Designing a minibinder against a YchJ-like protein

The target is the YchJ-like middle NTF2-like domain-containing protein from Fusobacteriaceae.

Target sequence: MEIKTAEELMRARYNAYVTGDIEFIKSTHDPDHMVGINWAECEKWSKESEWMGLEIVNTDKGTETDDEGIVEFKATYKEKGKTVVHHEKSYFVKKNGTWYYQKWLPLQGTIVNNSKVGRNDPCPCGSGKKYKKCCGK

Starting minibinder: DPIIYVDFDGKTLTVEVDLDKDVMARAALYDENGNVLDSRRAPPSGHSTFQDIEVDPDFDTFLFRVTDEDGNSVELEIILPPQ

Here is the predicted structure of the unmutated complex.
Amino acid sequence: MEIKTAEELMRARYNAYVTGDIEFIKSTHDPDHMVGINWAECEKWSKESEWMGLEIVNTDKGTETDDEGIVEFKATYKEKGKTVVHHEKSYFVKKNGTWYYQKWLPLQGTIVNNSKVGRNDPCPCGSGKKYKKCCGK
Amino acid sequence: DPIIYVDFDGKTLTVEVDLDKDVMARAALYDENGNVLDSRRAPPSGHSTFQDIEVDPDFDTFLFRVTDEDGNSVELEIILPPQ
């Protein structure tokens, strides 16, 4: 099967996690961004999880004519009898006509880190307003 | 510090984390009474989101714990500002 879009690759990688096909996961990872990947743990996660489904939440670029794309998804699985939802925004790149998964991106973007800002602190956006009245809603 | 984002809308708590890939661990979120709100094996990427966790609106303190394969743990308190 020919993979023409980032979404098609995301769906194929999900199916590979379901079947435990770690060689497909490895071969479709961007070879220029493989530092620090623990493939043994990847295999354990794949094989020890009962995969229950994939929802594509949104896509940005990643069409047949694009060279990059973002796929936001939710993968649901059971682990030790508990249902877990893995929610990820994944960045994909096309190199020499072949799509690769490269990395995850923060769901909330890179501009605001709410874990480090109190509601009454000055807003990190630089508005001069308190955080709770600006970016902290 | 593995916590990269915390949000509370008055009813649900969301915590996004980036765990050290070398930890190979379990991550769990607890309320102030020590009840487990959610737990999971750390994904291989280290990225996980405890999303839309329903919590008691009177609680303002939560515990995030990461436990490695050897049973060593790191704990972080999440203290919400006054509602």

All structures here are computed, and every effect on binding is a prediction drawn from them rather than a measurement.

We begin with R40Q/R41N/H47R, which our model suggests greatly hinders recognition of the target. In the parent sequence, Arg40 hydrogen-bonds to the backbone of target Val85, Arg41 forms salt bridges with target Glu41 and Glu48, and His47 rests against target Glu88 and Trp104. The candidate cannot be placed reliably. Losing the charge pairs is a plausible cause, but the three changes cannot be separated.

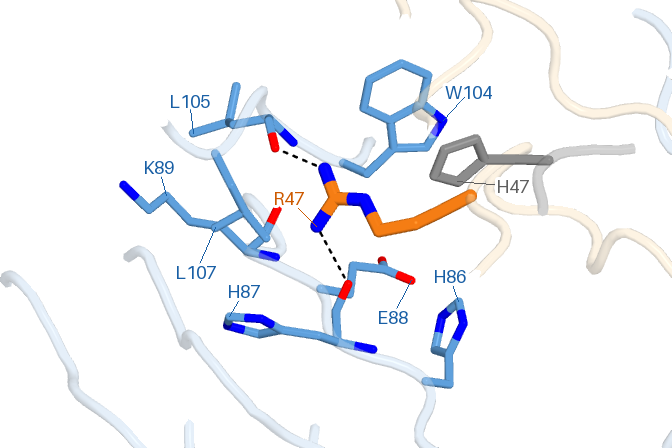
H47R near target Glu88 and Trp104, with the old side chain in gray, the new one in orange and target residues in blue. Only one of the repeated predictions is pictured each time, with dashes for its possible hydrogen bonds; the text follows the consensus of the predictions, so the two can differ.

Computationally, the binder carrying Y5L/E16I/P44W binds far less favorably than the parent sequence. Originally, Tyr5 lies against target Gln108, Glu16 hydrogen-bonds to the backbone of target Leu107, and Pro44 nestles against target Cys42 and Trp45. Isoleucine has no side-chain hydrogen bond to offer, and tryptophan may be too bulky, though no dependable complex emerges to check either idea.

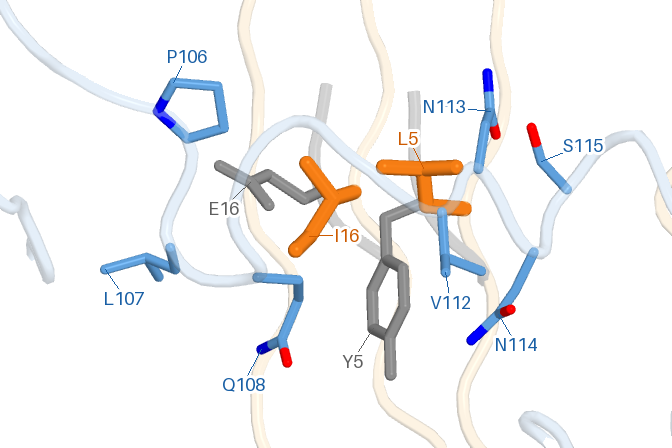
Y5L and E16I, laid onto the parent's pose, near target Leu107 and Gln108.

The likely effect of Q51E/L76E is that predicted binding gets stronger. Glu51 keeps the glutamine's hydrogen bond to target His87 and now also packs against it; a carboxylate is a good acceptor for a histidine NH. The binder shifts, and its Glu69 gains a salt bridge with target Lys44. Position 76 makes no lasting contact either way, although it could still contribute. Both changes enter the parent sequence.

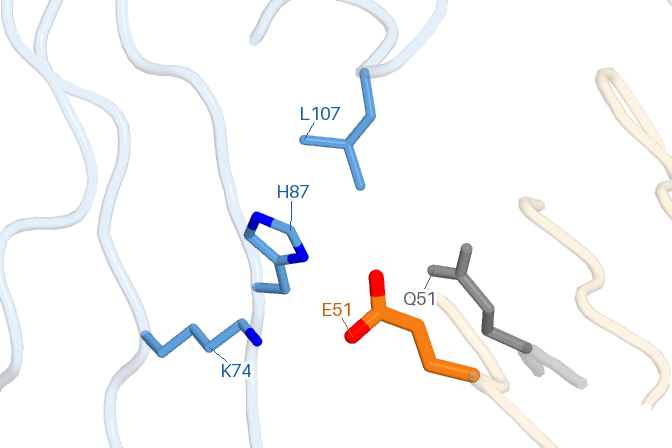
Q51E with target Lys74, His87 and Leu107.

Under D22S/R40W, the interface is expected to become much weaker. Trp40 still lies against target Val84 but lacks arginine's hydrogen bond to the Val85 backbone, and Ser22 gives up a glancing contact with target Gly36. Binder His47 also loses target Glu88, and the new bridge to target Lys44 breaks. Packing alone may not be enough at position 40.

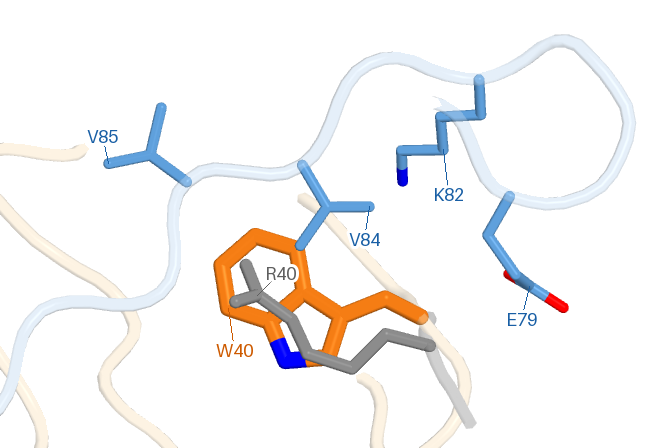
R40W with target Lys82, Val84 and Val85.

The next candidate, P2E/M24R/F59E, is predicted to bind more weakly than the parent sequence. Met24 sits against Glu41 and Lys44 on a target helix. Arg24 keeps the first contact and adds a salt bridge to target Glu48, but binder Glu69 loses its bridge to target Lys44. Positions 2 and 59 stay off the interface. Even with another new pair, binder Asp60 to target Lys132, added salt bridges do not guarantee a gain.

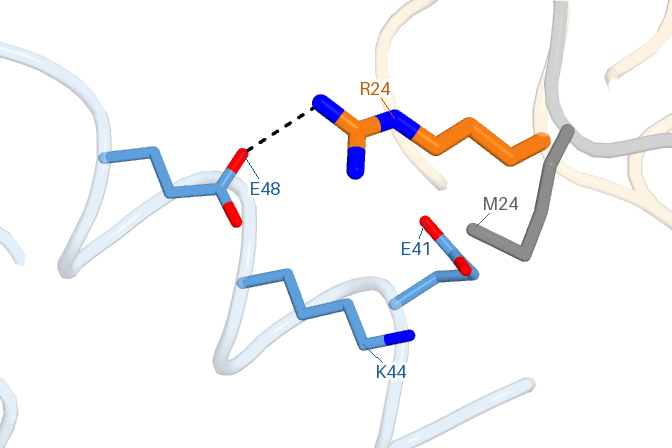
M24R with target Glu41, Lys44 and Glu48.

With D38Y/H47Y, computed affinity worsens sharply, and the model finds no convincing way to seat the binder. Tyrosine at 38 cannot reproduce the aspartate's salt bridge with target Lys82, while the other change enlarges the ring facing target Glu88 and Trp104. From this candidate alone, either could be responsible.

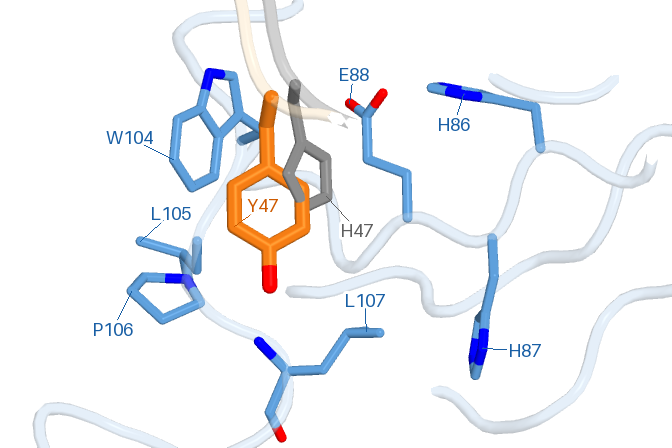
H47Y, laid onto the parent's pose, near target Glu88, Trp104 and Leu107.

Our model suggests that D1Q/H47Y enhances recognition of the target. Tyr47 keeps the packing against target Glu88 and Trp104 and reaches the Leu107 backbone with a hydrogen bond. As the binder resettles, its Ser45 hydrogen-bonds to target Glu88 and, through the backbone, to Trp104. Position 1 has no stable contact before or after. Both changes are carried forward, and since tyrosine is accommodated here, D38Y becomes the likelier cause of the previous loss.

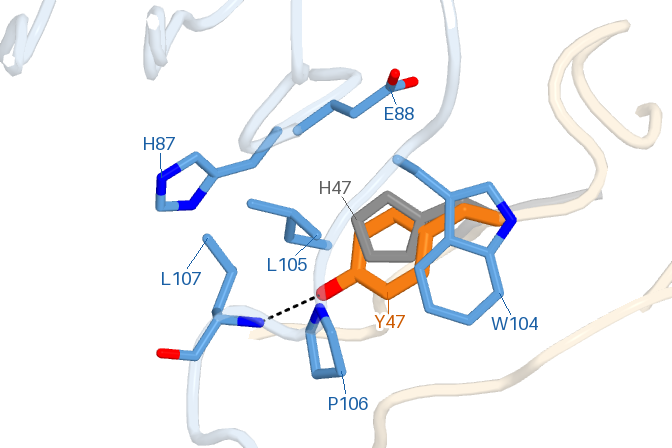
H47Y, with the old binder laid onto the new pose, near target Glu88, Trp104 and Leu107.

In the calculation, the binder carrying K11D/L19I compares unfavorably with the parent sequence. Neither position holds a target contact, before or after, so there is no direct explanation. The binder does move, parting its Ile4 from target Trp104 and its Tyr5 from target Gln108, which points to an indirect effect.

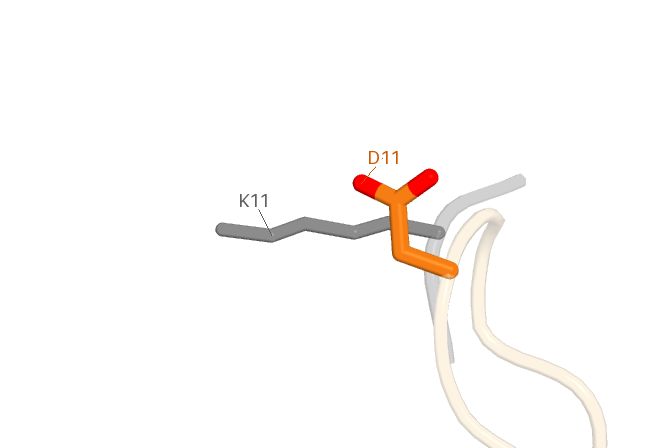
K11D, with the old binder laid onto the new pose and no target residue close enough to draw.

The expected effect of Y5F/V6N is much weaker binding. In the parent sequence, Tyr5 leans on target Gln108 and Val6 grazes target Val112 and Asn113. The candidate docks differently, with neither new residue engaged. The lost hydroxyl may matter, or asparagine, a poorer strand former than valine, may unsettle the binder's first strand.

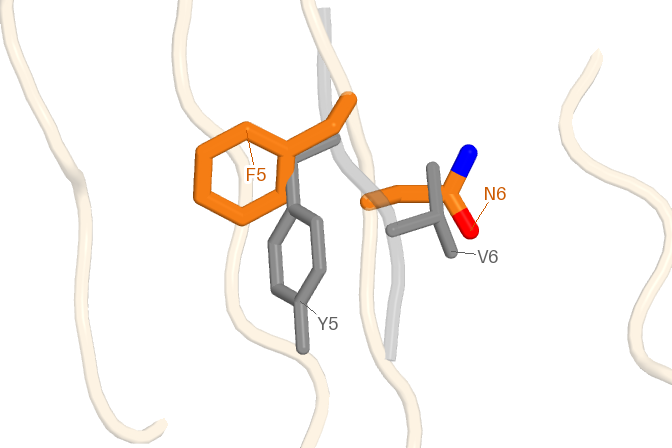
Y5F and V6N, with the old binder laid onto the new pose and no target residue within drawing range.

Under Y47E/E69H, the modeled interface becomes far weaker, with no well-defined binding mode. His69 removes a negative charge close to target Glu41, which in principle should relieve repulsion. Glu47, however, takes the ring away from target Trp104 and would put a carboxylate beside target Glu88, making it the more plausible source of trouble.

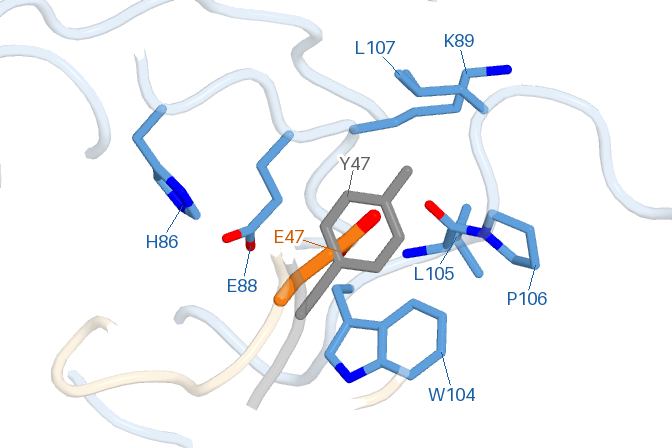
Y47E, laid onto the parent's pose, near target Glu88 and Trp104.

Next comes M24G/S48A/S73V, which is predicted to bind more strongly than the parent sequence. By now Met24 lies against target Asn38 and Glu41, whereas Gly24 only brushes the latter. Positions 48 and 73 have no persistent contact in either form. The contacts do not explain the gain; glycine might ease the loop, or valine steady its strand. All three changes are kept.

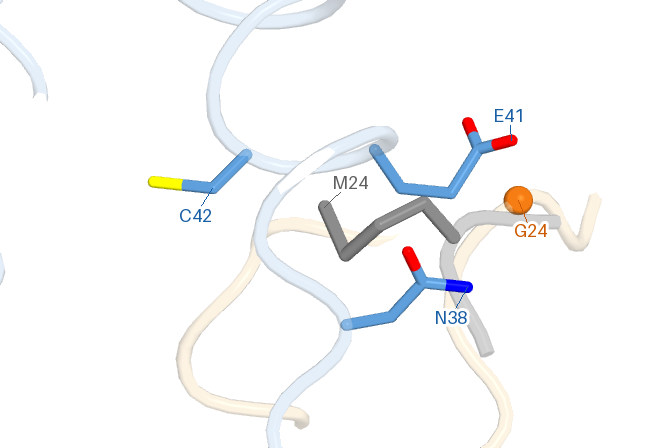
M24G with target Asn38, Glu41 and Cys42.

For P44L/S45I/I79H, predicted affinity falls steeply. Leu44 keeps target Cys42 and reaches Ile37 and Trp39, but abandons the proline's contact with target Trp45. Ile45 packs against target Glu88, Tyr101 and Trp104 at the cost of serine's hydrogen bond to Glu88, and His79 loses the isoleucine's contact with target Asn120. The added hydrophobic bulk apparently fails to make up for these losses.

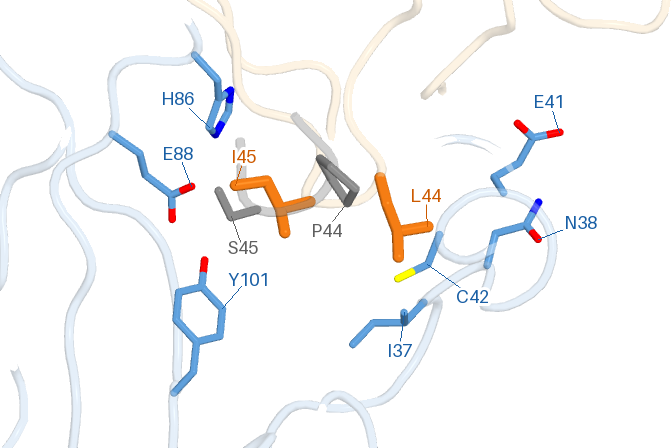
P44L and S45I with target Ile37, Cys42, Glu88 and Tyr101.

Our model suggests that P43Q/I79W severely hinders recognition. Like the proline, Gln43 sits against target Trp45 and His86, and it adds hydrogen bonds to target Trp45 and Tyr77. But binder Ser45 loses its backbone bond to target Trp104, and Trp79 comes away from target Asn120. Proline's rigidity may be worth more than the extra bonds, though position 79 could also account for the loss.

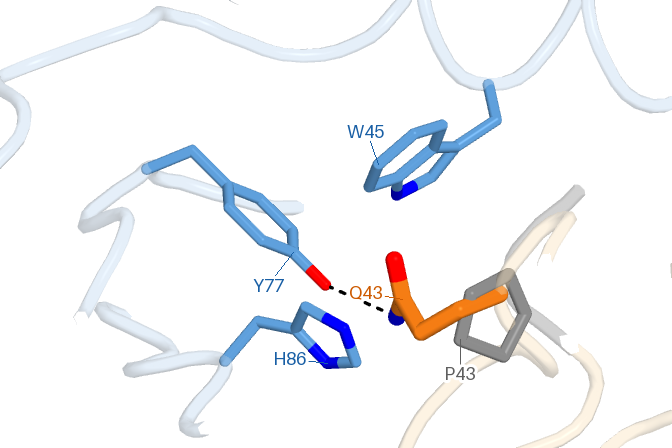
P43Q with target Trp45, Tyr77 and His86.

Computationally, the binder carrying S45N/Y47R binds much less favorably than the parent sequence. Asn45 still hydrogen-bonds to target Glu88, but the backbone bond to Trp104 gives way to simple packing. Arg47 lies along target Trp104 and Leu107 and, despite its complementary charge, loses the tyrosine's contact with Glu88. This fits a preference for a ring at 47, although arginine is never tested alone.

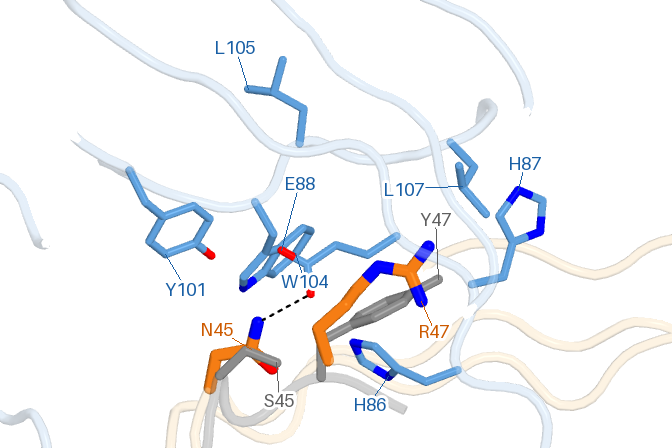
Y47R and S45N with target Glu88, Trp104 and Leu107.

The predicted effect of Y5Q/E51V is that binding gets far weaker. Gln5 holds on to target Gln108 but not Val112, both of which Tyr5 now covers. Val51 cannot make the glutamate's hydrogen bond and scarcely reaches target His87. Binder Ser45 also loses its hydrogen bonds, so the damage seems to spread beyond the changed sites.

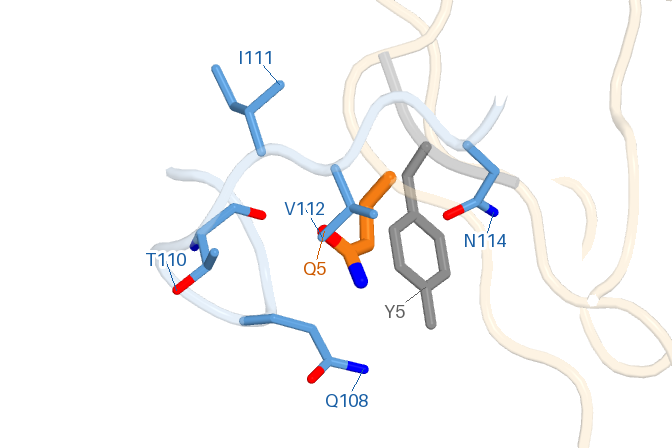
Y5Q with target Gln108, Ile111 and Val112.

Under K21I/P82D, the interface is expected to become neither appreciably stronger nor weaker. Ile21 drops the lysine's packing against target Gly36 and Ile37, and Asp82 loses a marginal contact with target Arg119. Binder Ser45 loses its hydrogen bonds too, but new backbone bonds from binder Asp22 and Gly24 to target Asn38 and Glu41 may compensate. The parent sequence stays as it is.

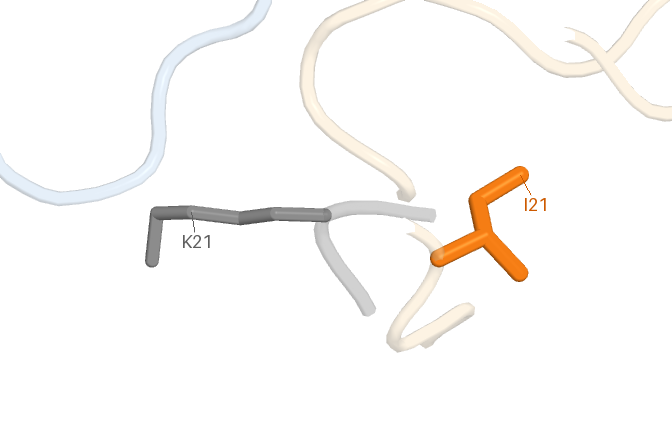
K21I, with the old binder laid onto the new pose and no target residue near enough to show.

The best design overall is therefore D1Q/M24G/H47Y/S48A/Q51E/S73V/L76E. It is predicted to bind far better than the starting design, and its interface is modeled with confidence.

Final sequence: QPIIYVDFDGKTLTVEVDLDKDVGARAALYDENGNVLDSRRAPPSGYATFEDIEVDPDFDTFLFRVTDEDGNVVEEEIILPPQ

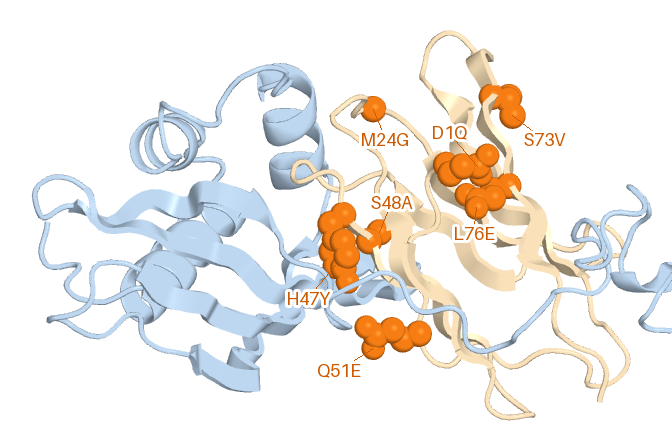
The whole final complex, with the target pale blue, the binder pale orange and side chains that differ from the start as orange spheres.

For this target, the predictions favor a binder that matches charges along its strands: Arg41 facing target Glu41 and Glu48, Arg26 facing target Glu79, and Asp38 facing target Lys82, with Arg40 bonding to the backbone of target Val85. In the loop that follows, they favor compact residues, with Pro43 and Pro44 against target Trp45 and Ser45 bonding to target Glu88. Beyond it, they favor a tyrosine at 47 over target Glu88 and Trp104, and a hydrogen-bonding residue such as glutamate at 51 for target His87. Binder Ile4, Tyr5 and Glu16 cover the target stretch from Trp104 to Val112 with aliphatic, aromatic and hydrogen-bonding side chains, and Ile79 meets target Asn120. Position 24 can do without a side chain.

The predictions disfavor candidates that remove the charges at binder positions 38, 40 or 41, enlarge residues 43 to 45, trade the ring at 47 for a charged chain, make 51 hydrophobic, or replace Tyr5 or Ile79. Because every candidate combines changes, each of these preferences remains an inference.